# Fitting a nanobody to the helices of a peptidase

The target is a peptidase, or possibly a single domain of one. The site in question is a helical surface that mixes hydrophobic side chains with charged and polar ones, and the binder is a 118-residue nanobody.

Target sequence: MTHYRVLFERYDWDIEVCIIVENPNVQYILSRLKDLGCPDDVLHRAASRIENYENSGFTFTNQEEHKSIIVINRPDSAEEFIDTYNHEKNHVEMHICKEFGIDPYSEKAAYLSG

Starting nanobody: QVQLQESGGGLVQAGGSLRLSCAASGTIYSIGVMGWYRQAPGKEREFVATILSTGITYYADSVKGRFTISRDNAKNTVYLQMNSLKPEDTAVYYCAVTARNEPDKIYWGQGTQVTVSS

Structure prediction before any mutation:
């Protein structure tokens, strides 16, 4: 598993991206979700998704702390990775828009995607 | 539909031990993630421990080093070995499982009472 952080400096938003290739570090991911205040049923469901859903991803955001985690689970190609990452990144962009009162179809929101 | 049978609760003195069991049945599909949660009177339900079908485990900080989660995949049964019990461990303990064909649906047990006297 590889992980790294992205900071959207304009909005002071910290994004941790976890990429699972073959062997998940489930303990790390669950600990990070718990640190972000993940509810218990979401925590259990996240573990279940990591175990069962290949070529998938999920996002969790703590709105108050301006922190998100993206998990990319066992992509089977570079194209699948990019598609999954962009899908999950869009969730984070929507969370940012919600926090700062930005119309998600506005020019401001387009700069988040860029 | 998955059916869960919890057992092993009871009354124990502080410093004592209990072992909880939860057997899953009623499905032809493999059981995926299994776990234990607890709810003390007047409190929200909280996470205790989880174990994946591969044996990977994760524990709440409050129980690390005292509790051990394990499973027997042949019996579709999850266990919680609880050692060095404290009065604050008093709660109803619930097992939770997912079947691998329904990874988003959590099946909950009815709960078993654990009471730790001082």

Every structure and binding outcome here is computed, with nothing measured in a lab. Residues are numbered sequentially along each chain, not by an antibody scheme.

In the starting model, the nanobody's CDR1 loop lies against target His44, Ala47 and Ser48. CDR2 covers target Val26, Gln27 and Leu30 and reaches Glu51, while CDR3 runs along the target from Asp41 to Tyr53. Framework residues Tyr37 and Phe47 meet target Asp40. Each mutant is built on the running best and compared with it.

## CDR3 and CDR1 along the polar helix

When D104S is introduced, the predicted complex is far weaker. In the starting design, Asp104 of CDR3 forms a salt bridge with target Arg49 and rests against target Arg45, with a backbone hydrogen bond there too. With serine, the nanobody cannot be placed reliably on the target. A negative charge probably matters beside these arginines, and Asp104 stays.

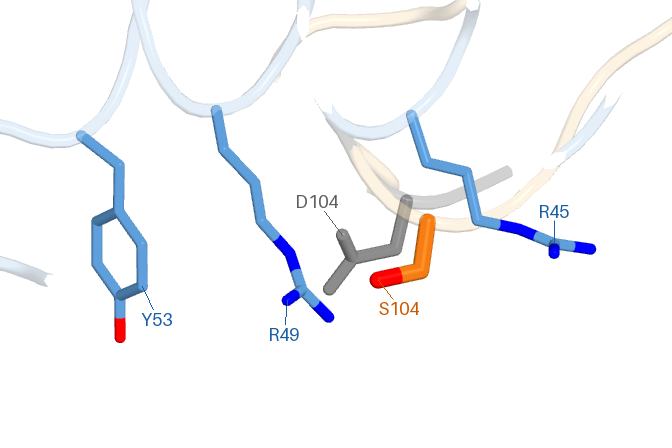
D104S near target Arg45, Arg49 and Tyr53, with the old side chain in gray, the new one in orange and target residues in blue. The close-ups each come from a single predicted structure, whose polar contacts are dashed; the description keeps to bonds found in a majority of the models.

G32S makes predicted binding stronger. Gly32 in CDR1 only grazes target Glu51, whereas serine hydrogen-bonds to both Glu51 and Asn52. A small hydroxyl seems to suit this polar spot, even though binder Arg100 loses its salt bridge to Glu51. This mutant becomes the running best.

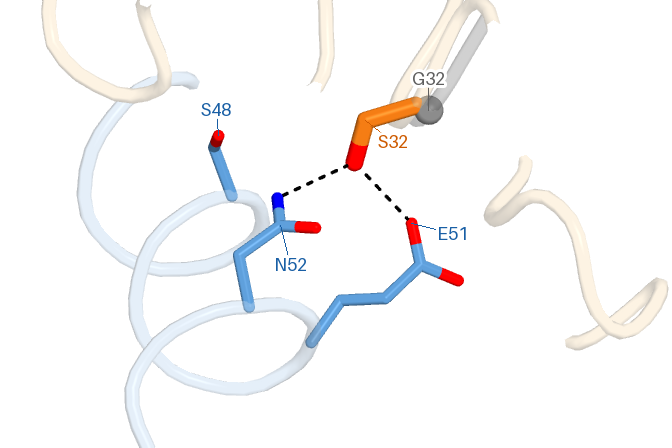
G32S beside target Ser48, Glu51 and Asn52.

## CDR2 and its neighboring loops

Y58T is evaluated next, and the result is a tighter predicted binder than the running best. Threonine keeps this CDR2 position against target Gln27 and Leu30 but gives up target Ser31. Elsewhere, binder Val33 gains a backbone hydrogen bond to target His44, and the nanobody's own Arg45 forms a salt bridge with target Asp40. The benefit may come from a small shift in how the nanobody sits. Thr58 is carried forward.

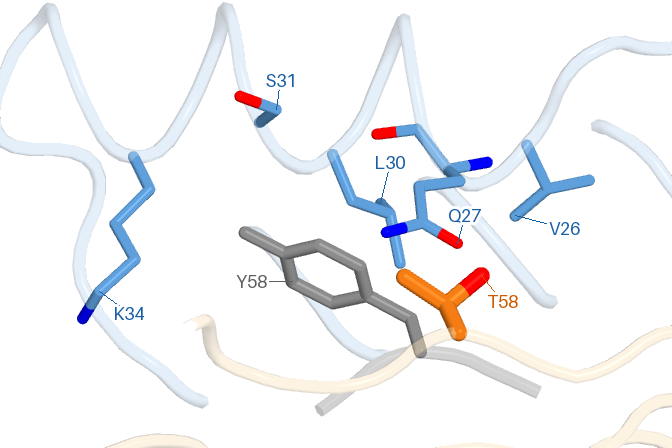
Y58T with target Gln27, Leu30 and Ser31.

As for S32R/S53D/T58Q/D104E, this mutant is expected to bind much more loosely. Binder Ser32 and Ser53 had hydrogen-bonded to target Glu51, Thr58 had rested on target Leu30, and Asp104 had paired with target Arg49. The nanobody now lands in a different pose, with Arg32 paired to target Glu93, Asp53 to target Lys89, Gln58 against target Phe81 and Glu104 scarcely engaged. Arg32 and Asp53 each also sit near a like charge. New salt bridges need not mean a better interface, though no single change can be blamed.

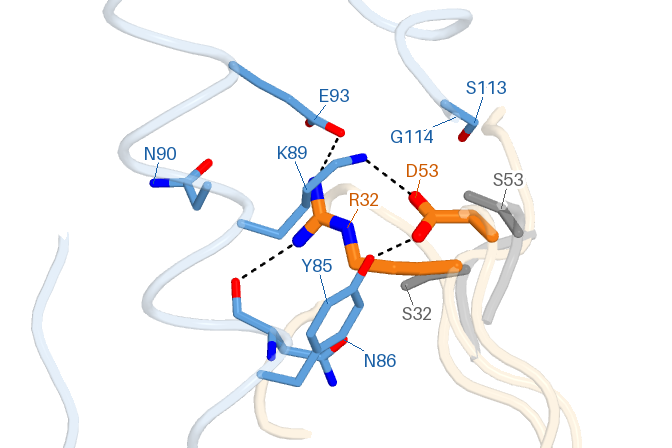
S32R and S53D, with the old binder laid onto the new pose, near target Tyr85, Asn86, Lys89 and Glu93.

## The base of CDR3

A96P against the running best: the predicted advantage goes to the running best. Both alanine and proline lean on target His44, but binder Val33 and Tyr37 lose their hydrogen bonds to that histidine, and Tyr37 bonds to the backbone of target Asp40 instead. Proline restricts the backbone and lacks an amide hydrogen, so it may distort the strand leading into CDR3.

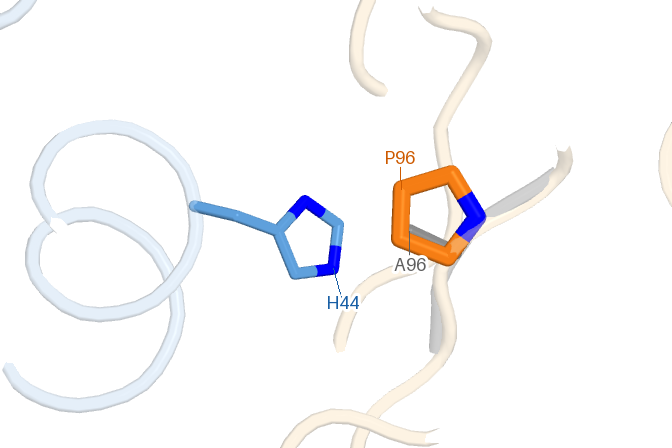
A96P next to target His44.

With V97L introduced, the modelled complex is far weaker. Either side chain only brushes target His44, so the contacts do not explain the drop. Leucine may fit poorly within the nanobody itself, and the change is discarded.

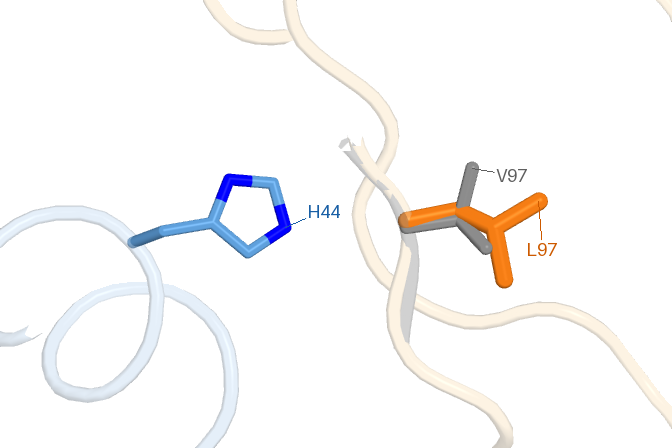
V97L next to target His44.

## The hydrophobic patch and its polar rim

T50V/L52F/T58F/V97T strengthens predicted binding. In CDR2, Phe52 keeps leucine's contacts with target Val26 and Glu51 and adds Ala47 and Ile50. Phe58 extends beyond target Gln27 and Leu30 to Ser31 and Lys34. Binder positions 50 and 97 remain at the fringe of the interface. The rings plausibly cover nonpolar surface more fully, but this mutant cannot separate their effects from the others. All four changes enter the running best.

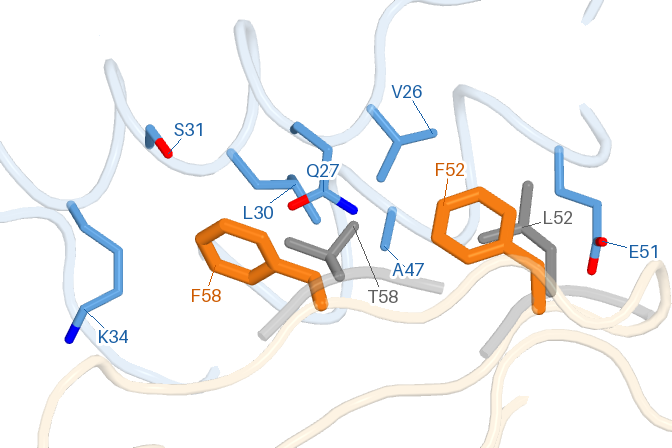
T58F and L52F against target Val26, Gln27, Leu30, Ser31, Lys34, Ala47 and Glu51.

The mutant under evaluation is S32G/T54S/F58Y/P103T, and it is a looser predicted binder than the running best. Gly32 gives up the hydrogen bonds to target Glu51 and Asn52. Tyr58 bonds to the backbone of target Ser31 but loses target Lys34, and binder position 54 stays marginal. Thr103 gains contact with target Arg49 and Tyr53, while CDR3 loses its backbone hydrogen bonds to target Ser48 and Arg45. Losing Ser32 probably contributes, given its earlier benefit as a single change.

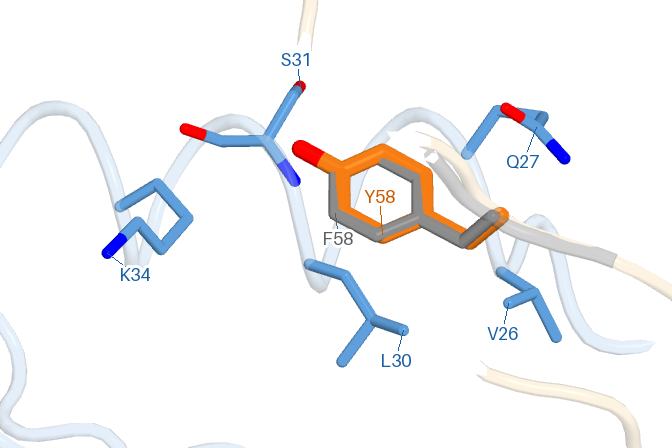
F58Y with target Gln27, Leu30, Ser31 and Lys34.

Turning to S32G/F52L/R100E/P103S, the nanobody is predicted to bind far more loosely. Ser32's hydrogen bonds disappear again, and Leu52 falls short of target Ala47 and Ile50. Glu100 hardly reaches target Asn52, to which arginine had hydrogen-bonded. Ser103 adds a side-chain hydrogen bond to target Ser48, which apparently does not compensate. The cost cannot be assigned to any one change, and none is kept.

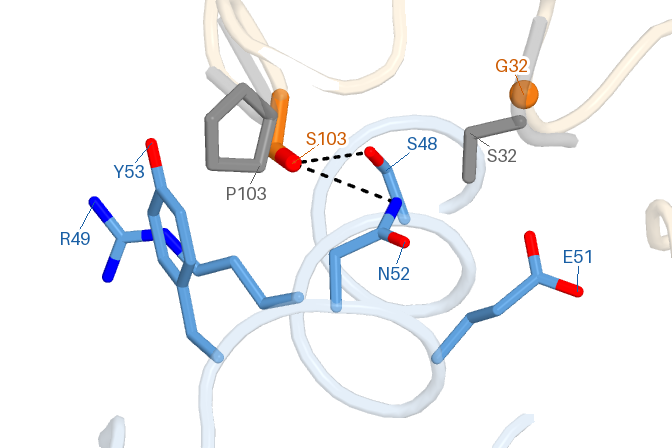
P103S and S32G near target Ser48, Glu51, Asn52 and Tyr53.

## CDR2 positions 50 and 52

V50T versus the running best comes out in favor of the running best in predicted binding. Valine and threonine are similar in shape, and both only skim target Leu30 and His44, so the contacts offer no explanation. This reversal does isolate one of the four changes adopted together: Val50 helps, perhaps because its surroundings prefer a methyl group to a hydroxyl.

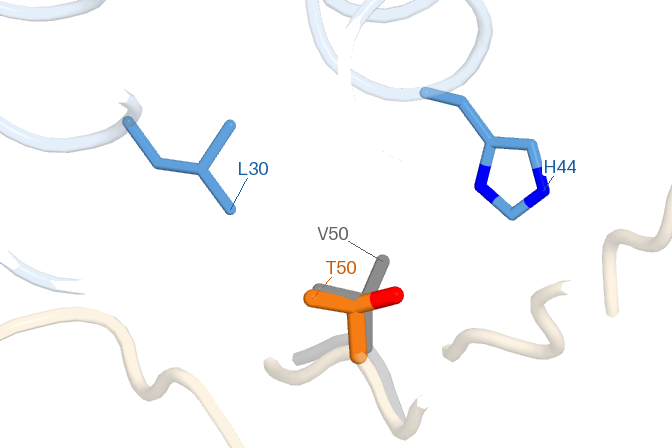
V50T near target Leu30 and His44.

When F52K is introduced, the computed complex is far weaker. Phe52 had nestled against target Val26, Ala47, Ile50 and Glu51, and the lysine mutant has no dependable placement at all. Although Glu51 offers an opposite charge, the rest of the patch is hydrophobic, and burying a charged amine there is probably costly.

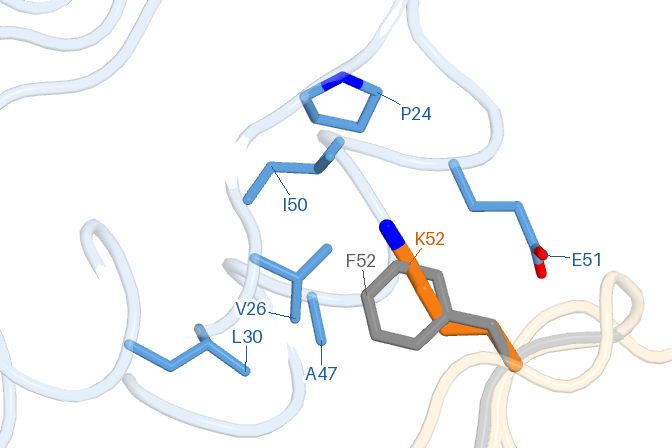
F52K, laid onto the earlier design's pose, among target Val26, Ala47, Ile50 and Glu51.

F52Q makes predicted binding weaker. Glutamine still meets target Val26 and Glu51 and hydrogen-bonds to the backbone of Ala47, but it loses the ring's packing against Ala47 and Ile50. Binder Val33 also loses its backbone hydrogen bond to target His44 and its contact with Glu51. A polar bond seems a poor trade for hydrophobic coverage here, so Phe52 stays.

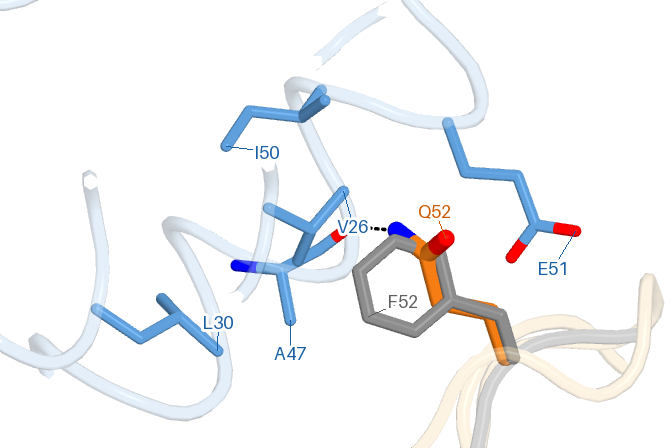
F52Q among target Val26, Ala47, Ile50 and Glu51.

## Across the three loops

Next comes S53N/F58W/A96S/R100L, a far looser predicted binder than the running best. It replaces Ser53, which hydrogen-bonds to target Glu51, and Phe58, which spans target Gln27 to Lys34. It also alters Ala96 near target His44 and Arg100 at target Asn52. The mutant's pose is too uncertain for new contacts to be read, so the responsible change is unknown.

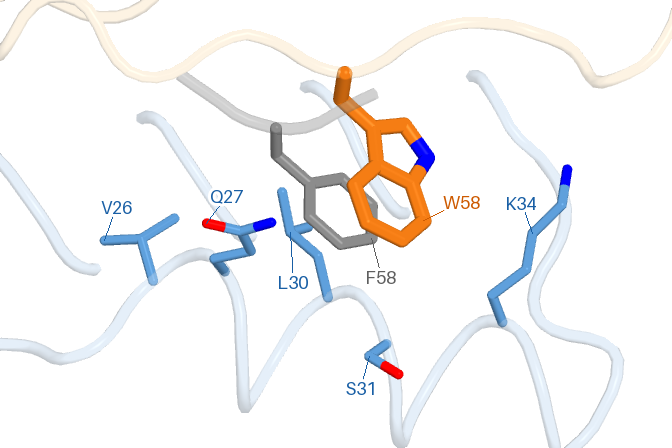
F58W with target Gln27, Leu30, Ser31 and Lys34.

As for M34T, this mutant is expected to bind about as well as the running best. Methionine and threonine at this CDR1 position both make only glancing contact with target His44, which fits a minor role at the interface. The running best keeps Met34.

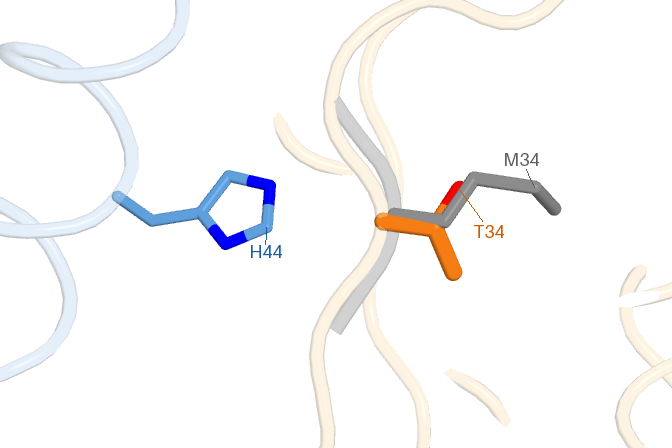
M34T near target His44.

R100T against the running best is roughly a tie in predicted binding. Arg100 in CDR3 lies against target Asn52 and hydrogen-bonds to it, while threonine scarcely reaches it. That interaction therefore seems to add little, and its loss alone is unlikely to explain the earlier mutants carrying R100E or R100L. Arg100 is retained.

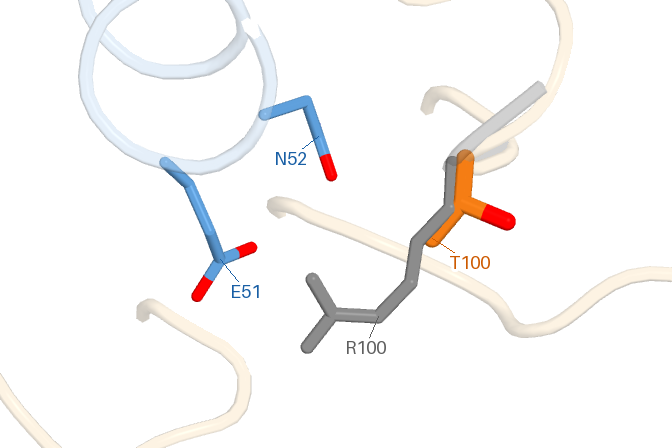
R100T beside target Glu51 and Asn52.

With F58H introduced, the predicted complex is weaker. Histidine stays against target Gln27 and Leu30 and adds a hydrogen bond to Gln27, but it no longer reaches target Ser31 or Lys34. The smaller, more polar ring may cover this helix less well. Size cannot be the whole story, since threonine earlier outperformed tyrosine. Phe58 stays.

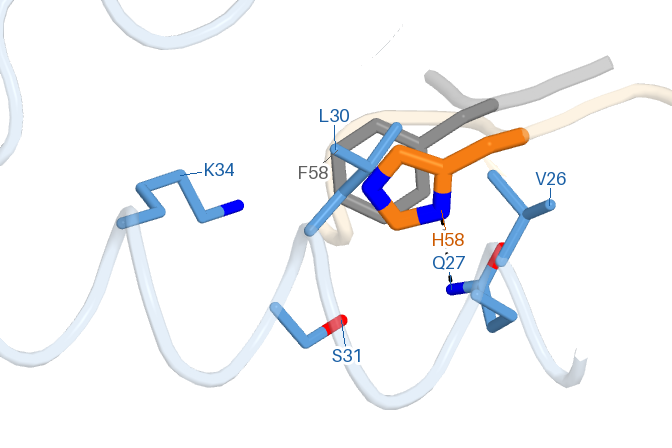
F58H with target Gln27, Leu30, Ser31 and Lys34.

## The whole interface

The best design overall differs from the start by G32S/T50V/L52F/Y58F/V97T. It is predicted to bind far better than the starting nanobody, with moderate confidence in the modelled interface.

Final nanobody: QVQLQESGGGLVQAGGSLRLSCAASGTIYSISVMGWYRQAPGKEREFVAVIFSTGITFYADSVKGRFTISRDNAKNTVYLQMNSLKPEDTAVYYCATTARNEPDKIYWGQGTQVTVSS

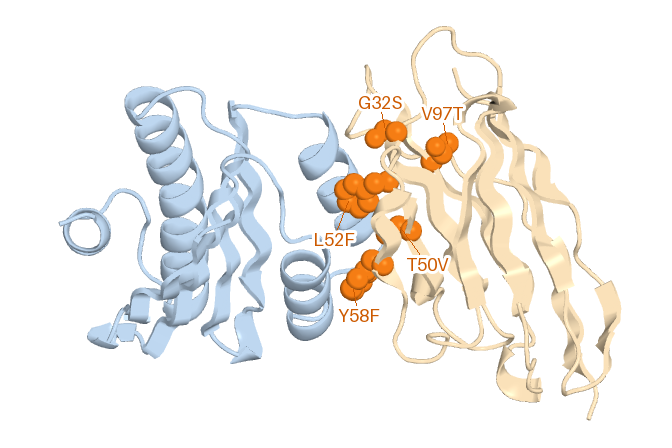
The final complex, with the target in pale blue, the binder in pale orange and the side chains that differ from the start as orange spheres.

The predictions favor a binder that matches each part of this surface with its own chemistry. On the polar side, that means serine at binder position 32 to hydrogen-bond with target Glu51 and Asn52, and aspartate at 104 facing target Arg45 and Arg49. Binder Val33, Tyr37, Phe47, Ser53 and Thr98 also support the modelled interface, though none is tested alone.

On the nonpolar side, the predictions favor phenylalanine at binder position 52, over target Val26, Ala47 and Ile50, with valine at binder position 50. Phenylalanine also suits position 58, along target Gln27 to Lys34, although its only single-change comparison is with histidine. Binder positions 34 and 100 both tolerate threonine.

The changes to avoid, by these predictions, are removing the charge at binder position 104, putting lysine or glutamine at 52, and placing proline at 96 or leucine at 97. Over the hydrophobic patch, an added hydrogen bond does not appear to repay the packing it replaces.